# Reading the Interface of a HypC Minibinder

Our starting design is a helical, 94-residue minibinder against HypC, a hydrogenase isoenzymes formation protein from Gammaproteobacteria.

Target: MCLCIPASVVSVEHEQMTAVVDTLGVEREVSTHLISEPIQVGDHLLIHVGFAISKIDQQEAKESLQTYRDLISQVGSDEMWIG

Starting design: SSERIRRMFEEAKRLADQGDISAAAHLLNKAMLAFLKEKLKEARARGERRLGPSLEEIFHPADTYRHVGEAMPDTPILREAYIADADRILALLN

In silico complex, binder last:
């Protein structure tokens, strides 16, 4: 529902306003149309509902992912996956 | 604790209402993670493996995947969604 998932930018498609992003080895395409500043390969983004909503730094991404790992460890659900 | 987390959600709502969607999303995400960390800590202290049905619905990522190009990217729609999400947690904090 509401947690944003951090991802790193693998490639950018400016004409279609999309990017390929990676979270823990899983790649997917997301919309970048909500971000007005330039996006480059290696940037980190918060992803929500298939949309990049902001850039974040690498340390923020690391902390967010650690909280997700803690959630998966506690509830033990295979249904917990990276968005 | 709960008061600090409540203030974060209230500020995220103000940012969203003002149309600063990027700042609202950042703060909402931080507030959600802070709330989740506290509930994980409480569950561990009780020796429980689950957070509870209503919390697991909130933090289940199955609804985070939508097709690229769905209508939700509009600023008014995102503003309303973020305010609604904050209100759900604020109700649980009371």
């Amino acid at each position: 529902m509401c947690l944003c998932i951090p991802a790193s930018v693998v490639s950018v498609e400016h004409e279609q306003m999309t990017a390929v992003v990676d979270t823990l080895g899983v790649e997917r395409e997301v919309s970048t149309h909500l971000i007005s500043e330039p996006i480059q390969v290696g940037d980190h983004l918060l992803i929500h509902v298939g949309f990049a909503i902001s850039k974040i730094d690498q340390q923020e991404a690391k902390e967010s992912l650690q909280t997700y790992r803690d959630l998966i460890s506690q509830v033990g659900s295979d249904e917990m996956w990276i968005g | 604790s709960s008061e600090r987390i409540r203030r974060m959600f209230e500020e995220a709502k103000r940012l969203a209402d003002q149309g600063d969607i990027s700042a609202a999303a950042h703060l909402l995400n931080k507030a959600m993670l802070a709330f989740l960390k506290e509930k994980l800590k409480e569950a561990r202290a009780r020796g429980e493996r689950r957070l509870g049905p209503s919390l697991e619905e909130i933090f289940h990522p199955a609804d985070t995947y939508r097709h690229v190009g769905e209508a939700m990217p509009d600023t008014p729609i995102l503003r309303e969604a973020y305010i609604a999400d904050a209100d759900r947690i604020l109700a649980l904090l009371n």

Binder helix 2 supplies much of the interface. Its A25 and H26 rest against target I53, L46 and I56, while its N29 hydrogen-bonds to the backbone of target C4. Binder M32, L33 and L36 gather around target L3, and binder K37, L40 and R44 follow a target helix from T67 to Q74. Elsewhere, binder P61 meets target M80 and W81, and binder P73 meets target H33 and F51.

Every structure and binding outcome here is a computer prediction rather than a measurement. Each mutant alters the best binder so far, which we call the incumbent.

## Helix 2 and the surrounding surface

Problem: Relative to the starting design, is the N29Y, R66Y, R88H mutant predicted to bind more tightly or more loosely?

Solution: Far more loosely, with no reliable pose. A bulky tyrosine may not fit where N29 bonds to the target's C4 backbone. Neither arginine had much target contact, so N29Y is the suspect, though three simultaneous mutations prevent a verdict.

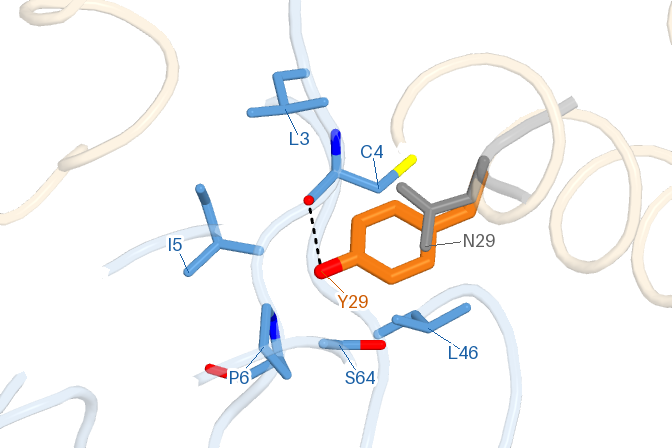
N29Y near target L3, C4 and L46, with the old side chain gray, the new one orange and target residues blue. In every panel, a dashed line is a polar contact in that particular model; the text goes by what most predictions agree on, which may be fewer bonds.

Problem: Would you classify R66I alone as affinity-enhancing, affinity-reducing or neutral in the prediction?

Solution: Neutral, so the incumbent stays. Neither side chain at this helix 3 position steadily engages the target, and small contact changes elsewhere have little net effect.

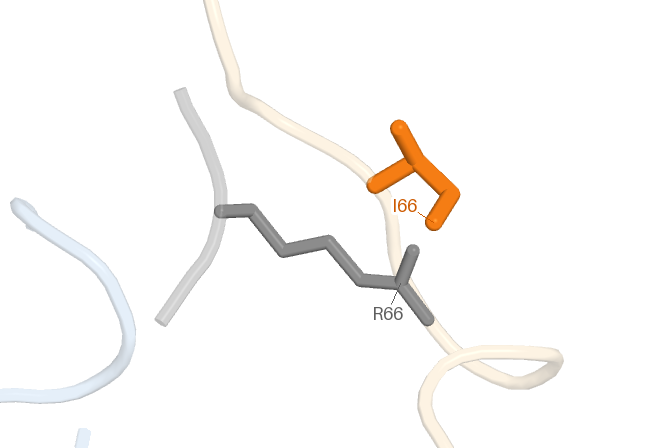
R66I, with no target residue close enough to draw.

Problem: Does L40M improve predicted binding?

Solution: Yes, and this mutant becomes the incumbent. Methionine keeps leucine's contacts with target L71 and Q74, reaches target D70, and adds a hydrogen bond from its own backbone to Q74. Its longer, flexible chain plausibly follows the target helix better. Elsewhere, binder N29 trades its hydrogen bond for contact with target L46.

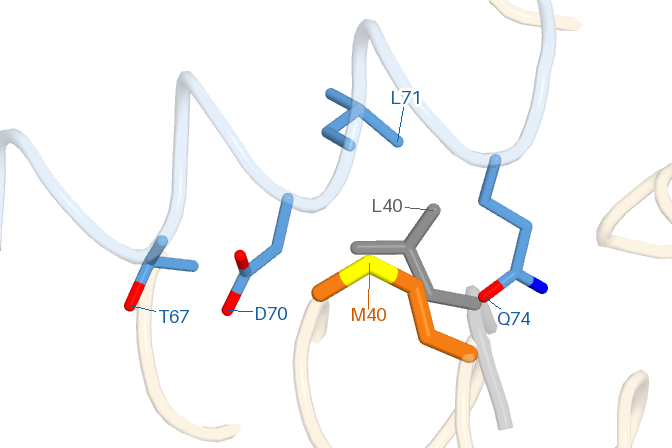
L40M beside target T67, D70, L71 and Q74.

## Helices 3 and 4

Problem: Should we expect tighter or looser binding from L55K, F59L and T64S together in helix 3?

Solution: Much looser binding is predicted, without a convincing placement. Binder L55 lay against target E79 and M80, binder F59 against target L3, L71 and W81, and binder T64 only grazed the target. Shrinking F59 may hollow out a hydrophobic cluster, but its effect is not isolated.

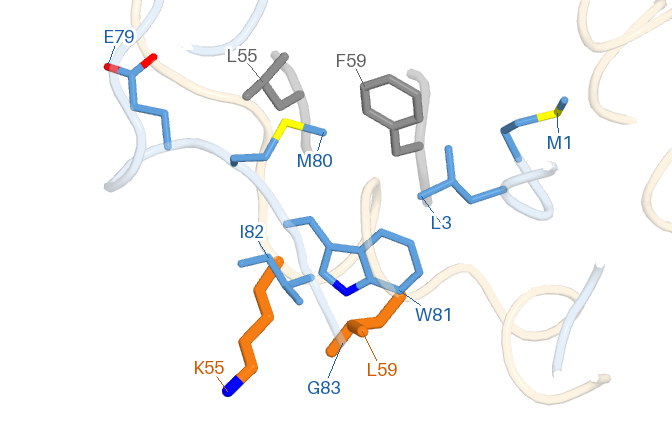
F59L and L55K near target L3, E79, M80 and W81.

Problem: Is the loop mutation T75E modelled as enhancing, reducing or neutral for affinity?

Solution: Neutral, and it is not kept. Neither threonine nor glutamate holds a target contact, so the new charge probably faces water.

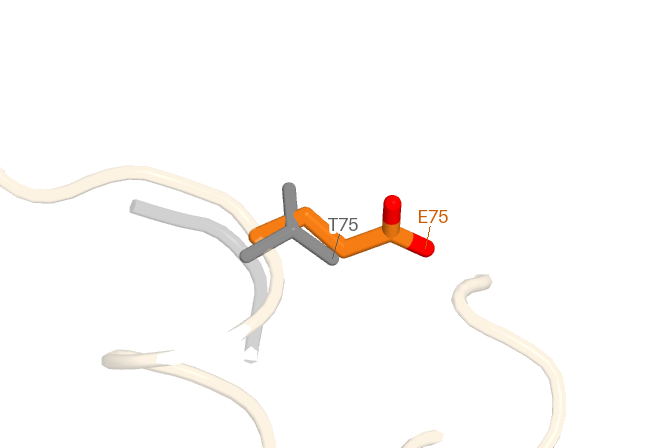
T75E, with no target residue within drawing range.

Problem: Does Y82S, in helix 4, help the computed binding?

Solution: No, it is far worse, and the pose becomes uncertain. Tyrosine both pressed against target H48 and hydrogen-bonded to it. Serine keeps a hydroxyl but presumably lacks the reach and surface for either job.

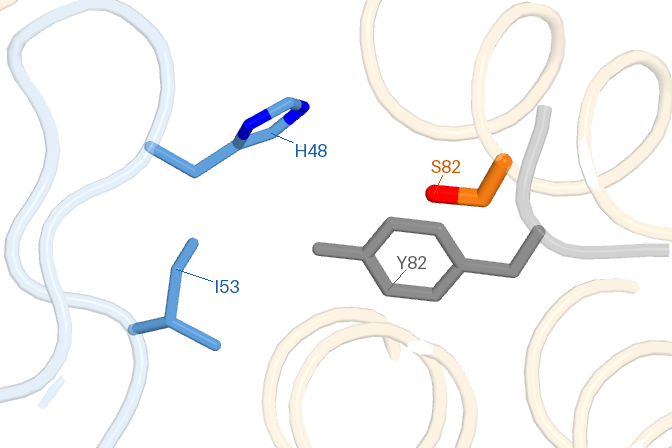
Y82S beside target H48 and I53.

Problem: Against the incumbent, is the G52S, L55K, A81G mutant a tighter or looser predicted binder?

Solution: Tighter, and all three mutations carry forward. Loop position 52 and helix 4 position 81 have no stable target contact before or after. K55 exchanges leucine's packing for glancing contacts with target V75, D78 and W81, and binder N29 regains its hydrogen bond. Lysine may suit this acidic stretch of the target, although credit belongs to the group. Notice that L55K also appeared in a losing combination.

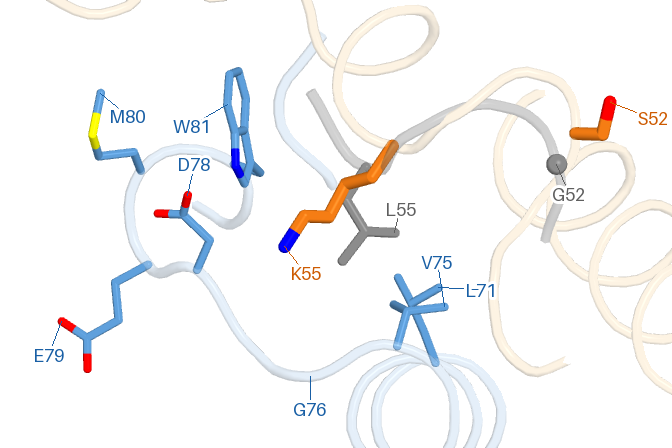
L55K and G52S near target V75, D78, E79 and W81.

Problem: How would you classify the predicted effect of I58Q on affinity?

Solution: Strongly reducing, with no dependable pose. I58 only brushed target M1, so its contacts hardly explain the loss. Perhaps a polar amide disturbs the hydrophobic packing that positions helix 3.

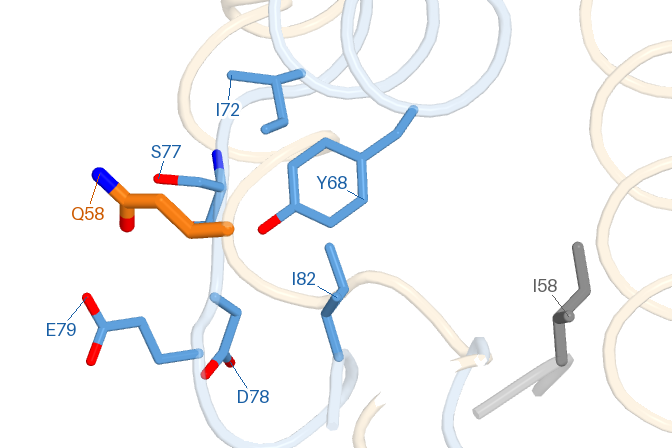
I58Q with target Y68, I72, D78 and I82.

Problem: Is K55Q expected to make the binder hold on better?

Solution: No, modelled binding falls sharply. Glutamine loses lysine's light contacts, including target D78, and binder L51 lets go of target V75. One reading is that glutamine offers neither lysine's charge nor leucine's hydrophobic surface.

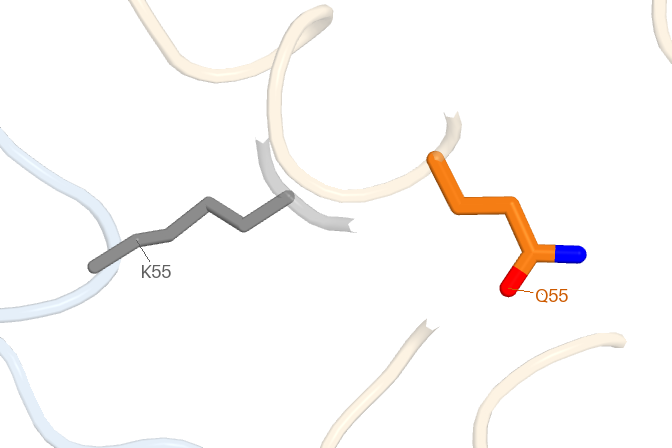
K55Q, with no target residue near enough to show.

## The loops and their neighbouring helices

Problem: Does E48D, in the loop after helix 2, give a tighter or looser computed complex?

Solution: A far looser one, with no trustworthy placement. E48 merely skimmed target Q74, and aspartate keeps the charge while losing one methylene. The contacts do not explain so large an effect.

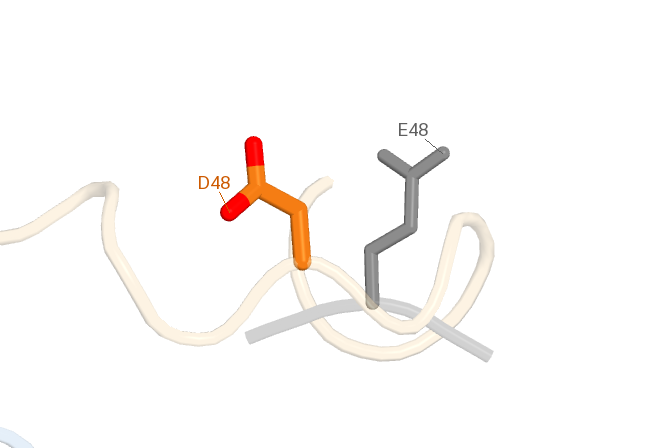
E48D, with no target residue in drawing range.

Problem: Is the combination F59R, T64S, P73V predicted to enhance affinity, reduce it or leave it alone?

Solution: To reduce it greatly, leaving the pose unresolved. Arginine brings a charge to where F59 met target L3 and W81, which is probably costly. Yet P73V also replaces a loop residue nestled against target H33, L34 and F51, so blame may be shared. T64 had no lasting contact.

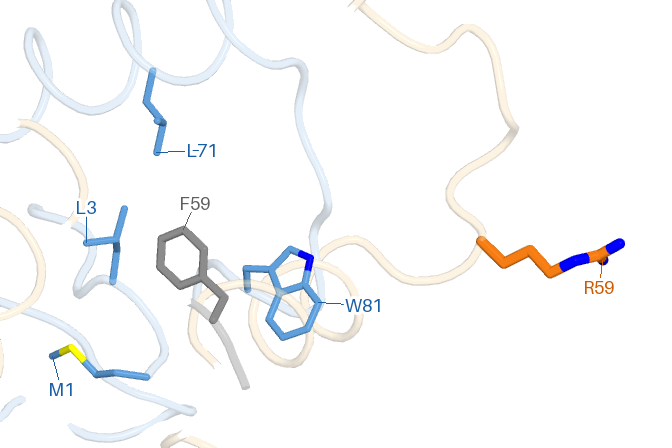
F59R among target M1, L3, L71 and W81.

Problem: Do N29Y, R49V and L51I together raise predicted binding?

Solution: No, it drops steeply, and no clear pose emerges. Binder N29 bonded to the target backbone at C4, and binder R49 did so at S73 and Q74. Valine's side chain cannot make such bonds, and tyrosine has a very different reach. L51I also reshapes a contact with target V75. Any of these could matter.

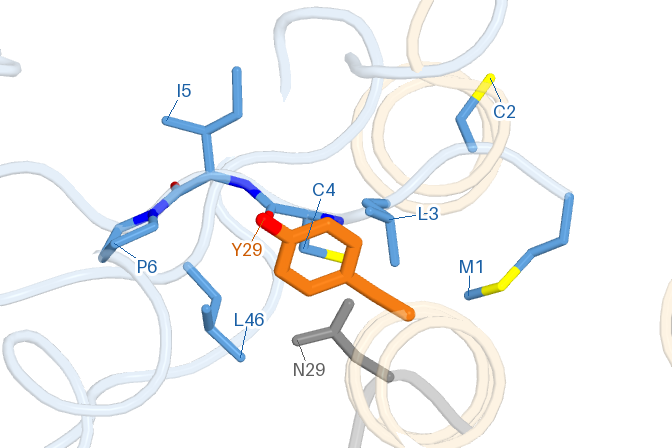
N29Y near target C2, L3, C4 and L46.

Problem: Is the M40E, F59Y, M72Q mutant modelled as tighter or looser than the incumbent?

Solution: Far looser, without a credible pose. Each mutation adds polarity at a contact: position 40 by target D70 and L71, position 59 by target L3 and W81, and position 72 by target H33. Repulsion between the new glutamate and target D70 is one possible contributor.

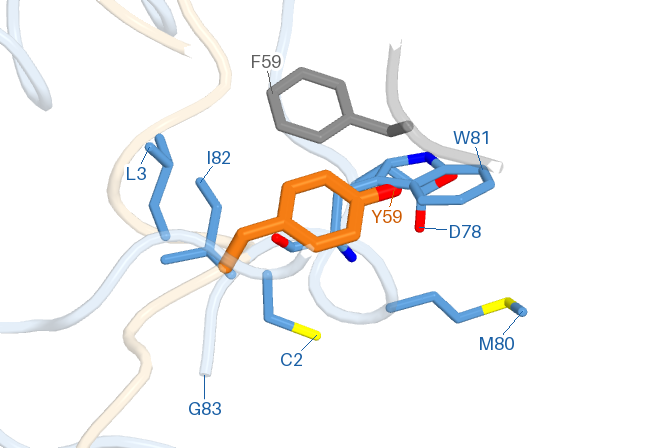
F59Y near target L3, M80 and W81.

## Across the helical face

Problem: Which predicted class fits P61V, in helix 3: affinity-enhancing, affinity-reducing or neutral?

Solution: Strongly enhancing, and we have a new incumbent. By now P61 has no steady target contact, and valine makes none either, but the pose shifts. Binder H26 gains a hydrogen bond to target S54, and binder N29 and L33 pick up target L46 and L3, respectively. Some packing on target M1 disappears, as does binder F59's contact with target L3. Proline lacks the backbone NH that helices use, so replacing it may regularize the helix and reseat the binder.

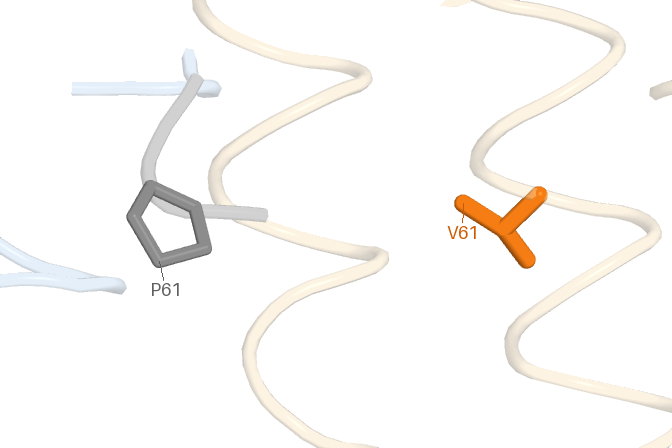
P61V, with no target residue close enough to appear.

Problem: Does computed binding improve with K37H, L78Y and Y82Q?

Solution: No, it is much worse. Position 37 loses target T67, and position 78 loses target F51 while keeping its other partners. Binder Q82 hydrogen-bonds to target H48 but gives up tyrosine's packing. The new bond apparently cannot repay these combined losses.

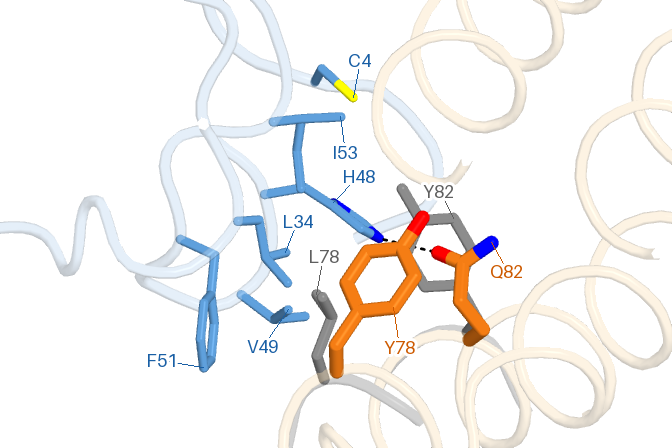
L78Y and Y82Q beside target H48, V49, F51 and I53.

Problem: Is the reversion G81A predicted to bind more tightly or more loosely?

Solution: Neither; it roughly matches the incumbent, so glycine stays. Alanine's methyl firms up a faint contact with target V49, but losses elsewhere, including binder H26's bond to target S54, may offset that.

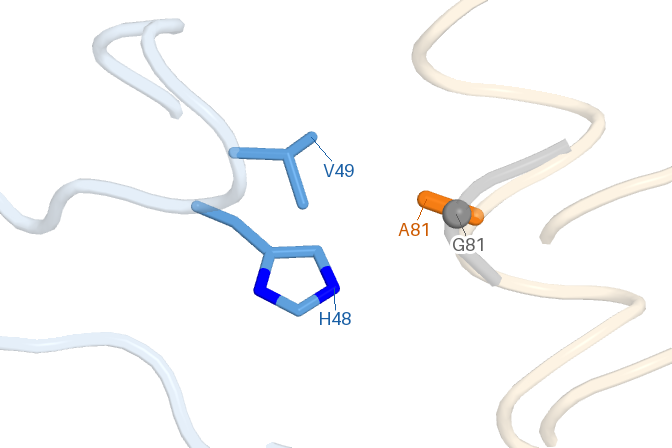
G81A next to target H48 and V49.

Problem: How should we classify I77V, in helix 4, for expected affinity?

Solution: Neutral, and isoleucine remains. Both branched side chains lean on target F51, suggesting that the extra carbon is dispensable.

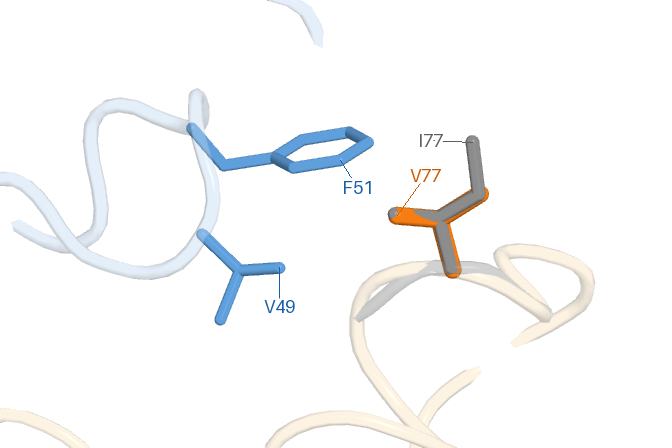
I77V next to target V49 and F51.

Problem: Does A43T, in helix 2, strengthen modelled binding?

Solution: No, it stays about the same, and the incumbent stands. Both residues only graze target Q74, so this edge seems to have room, although a hydrogen bond from binder R49's backbone to Q74 is lost.

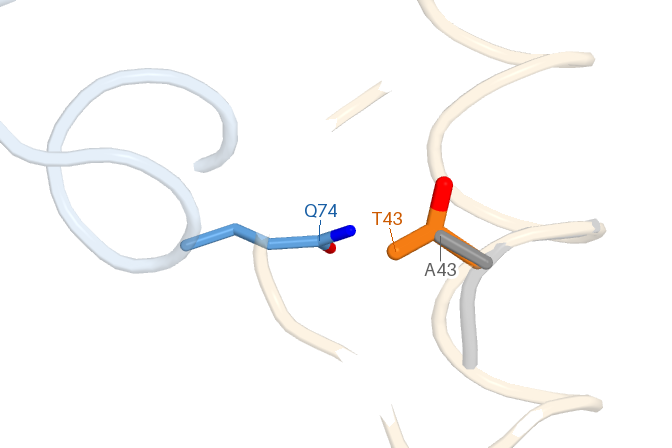
A43T beside target Q74.

## What HypC asks of a binder

The best design overall carries L40M, G52S, L55K, P61V and A81G. It has a confidently modelled interface and is predicted to bind far better than the start.

Final design: SSERIRRMFEEAKRLADQGDISAAAHLLNKAMLAFLKEKMKEARARGERRLSPSKEEIFHVADTYRHVGEAMPDTPILREGYIADADRILALLN

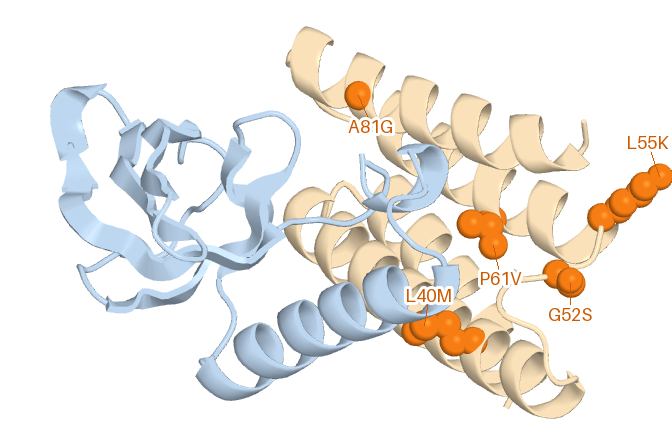
The whole final complex, with the target pale blue, the binder pale orange and side chains that differ from the start as orange spheres.

The predictions favor a helix 2 with hydrophobic residues at 32, 33 and 36 around target L3, and methionine at 40 along the target helix. Polar anchors accompany them: binder H26 bonds to target S54 and E60, while binder S22, N29, R49 and Y65 bond to the target's backbone. On helix 4, they favor aliphatic residues at 77 and 78 against target F51, and tyrosine at 82 against target H48.

Positions with little direct contact matter too. The predictions prefer valine to proline at binder position 61, lysine to glutamine at 55, isoleucine to glutamine at 58, and glutamate to aspartate at 48. They argue against trimming Y82 to serine and, on evidence from combined mutations only, against tyrosine at 29, an acid at 40, or replacing F59.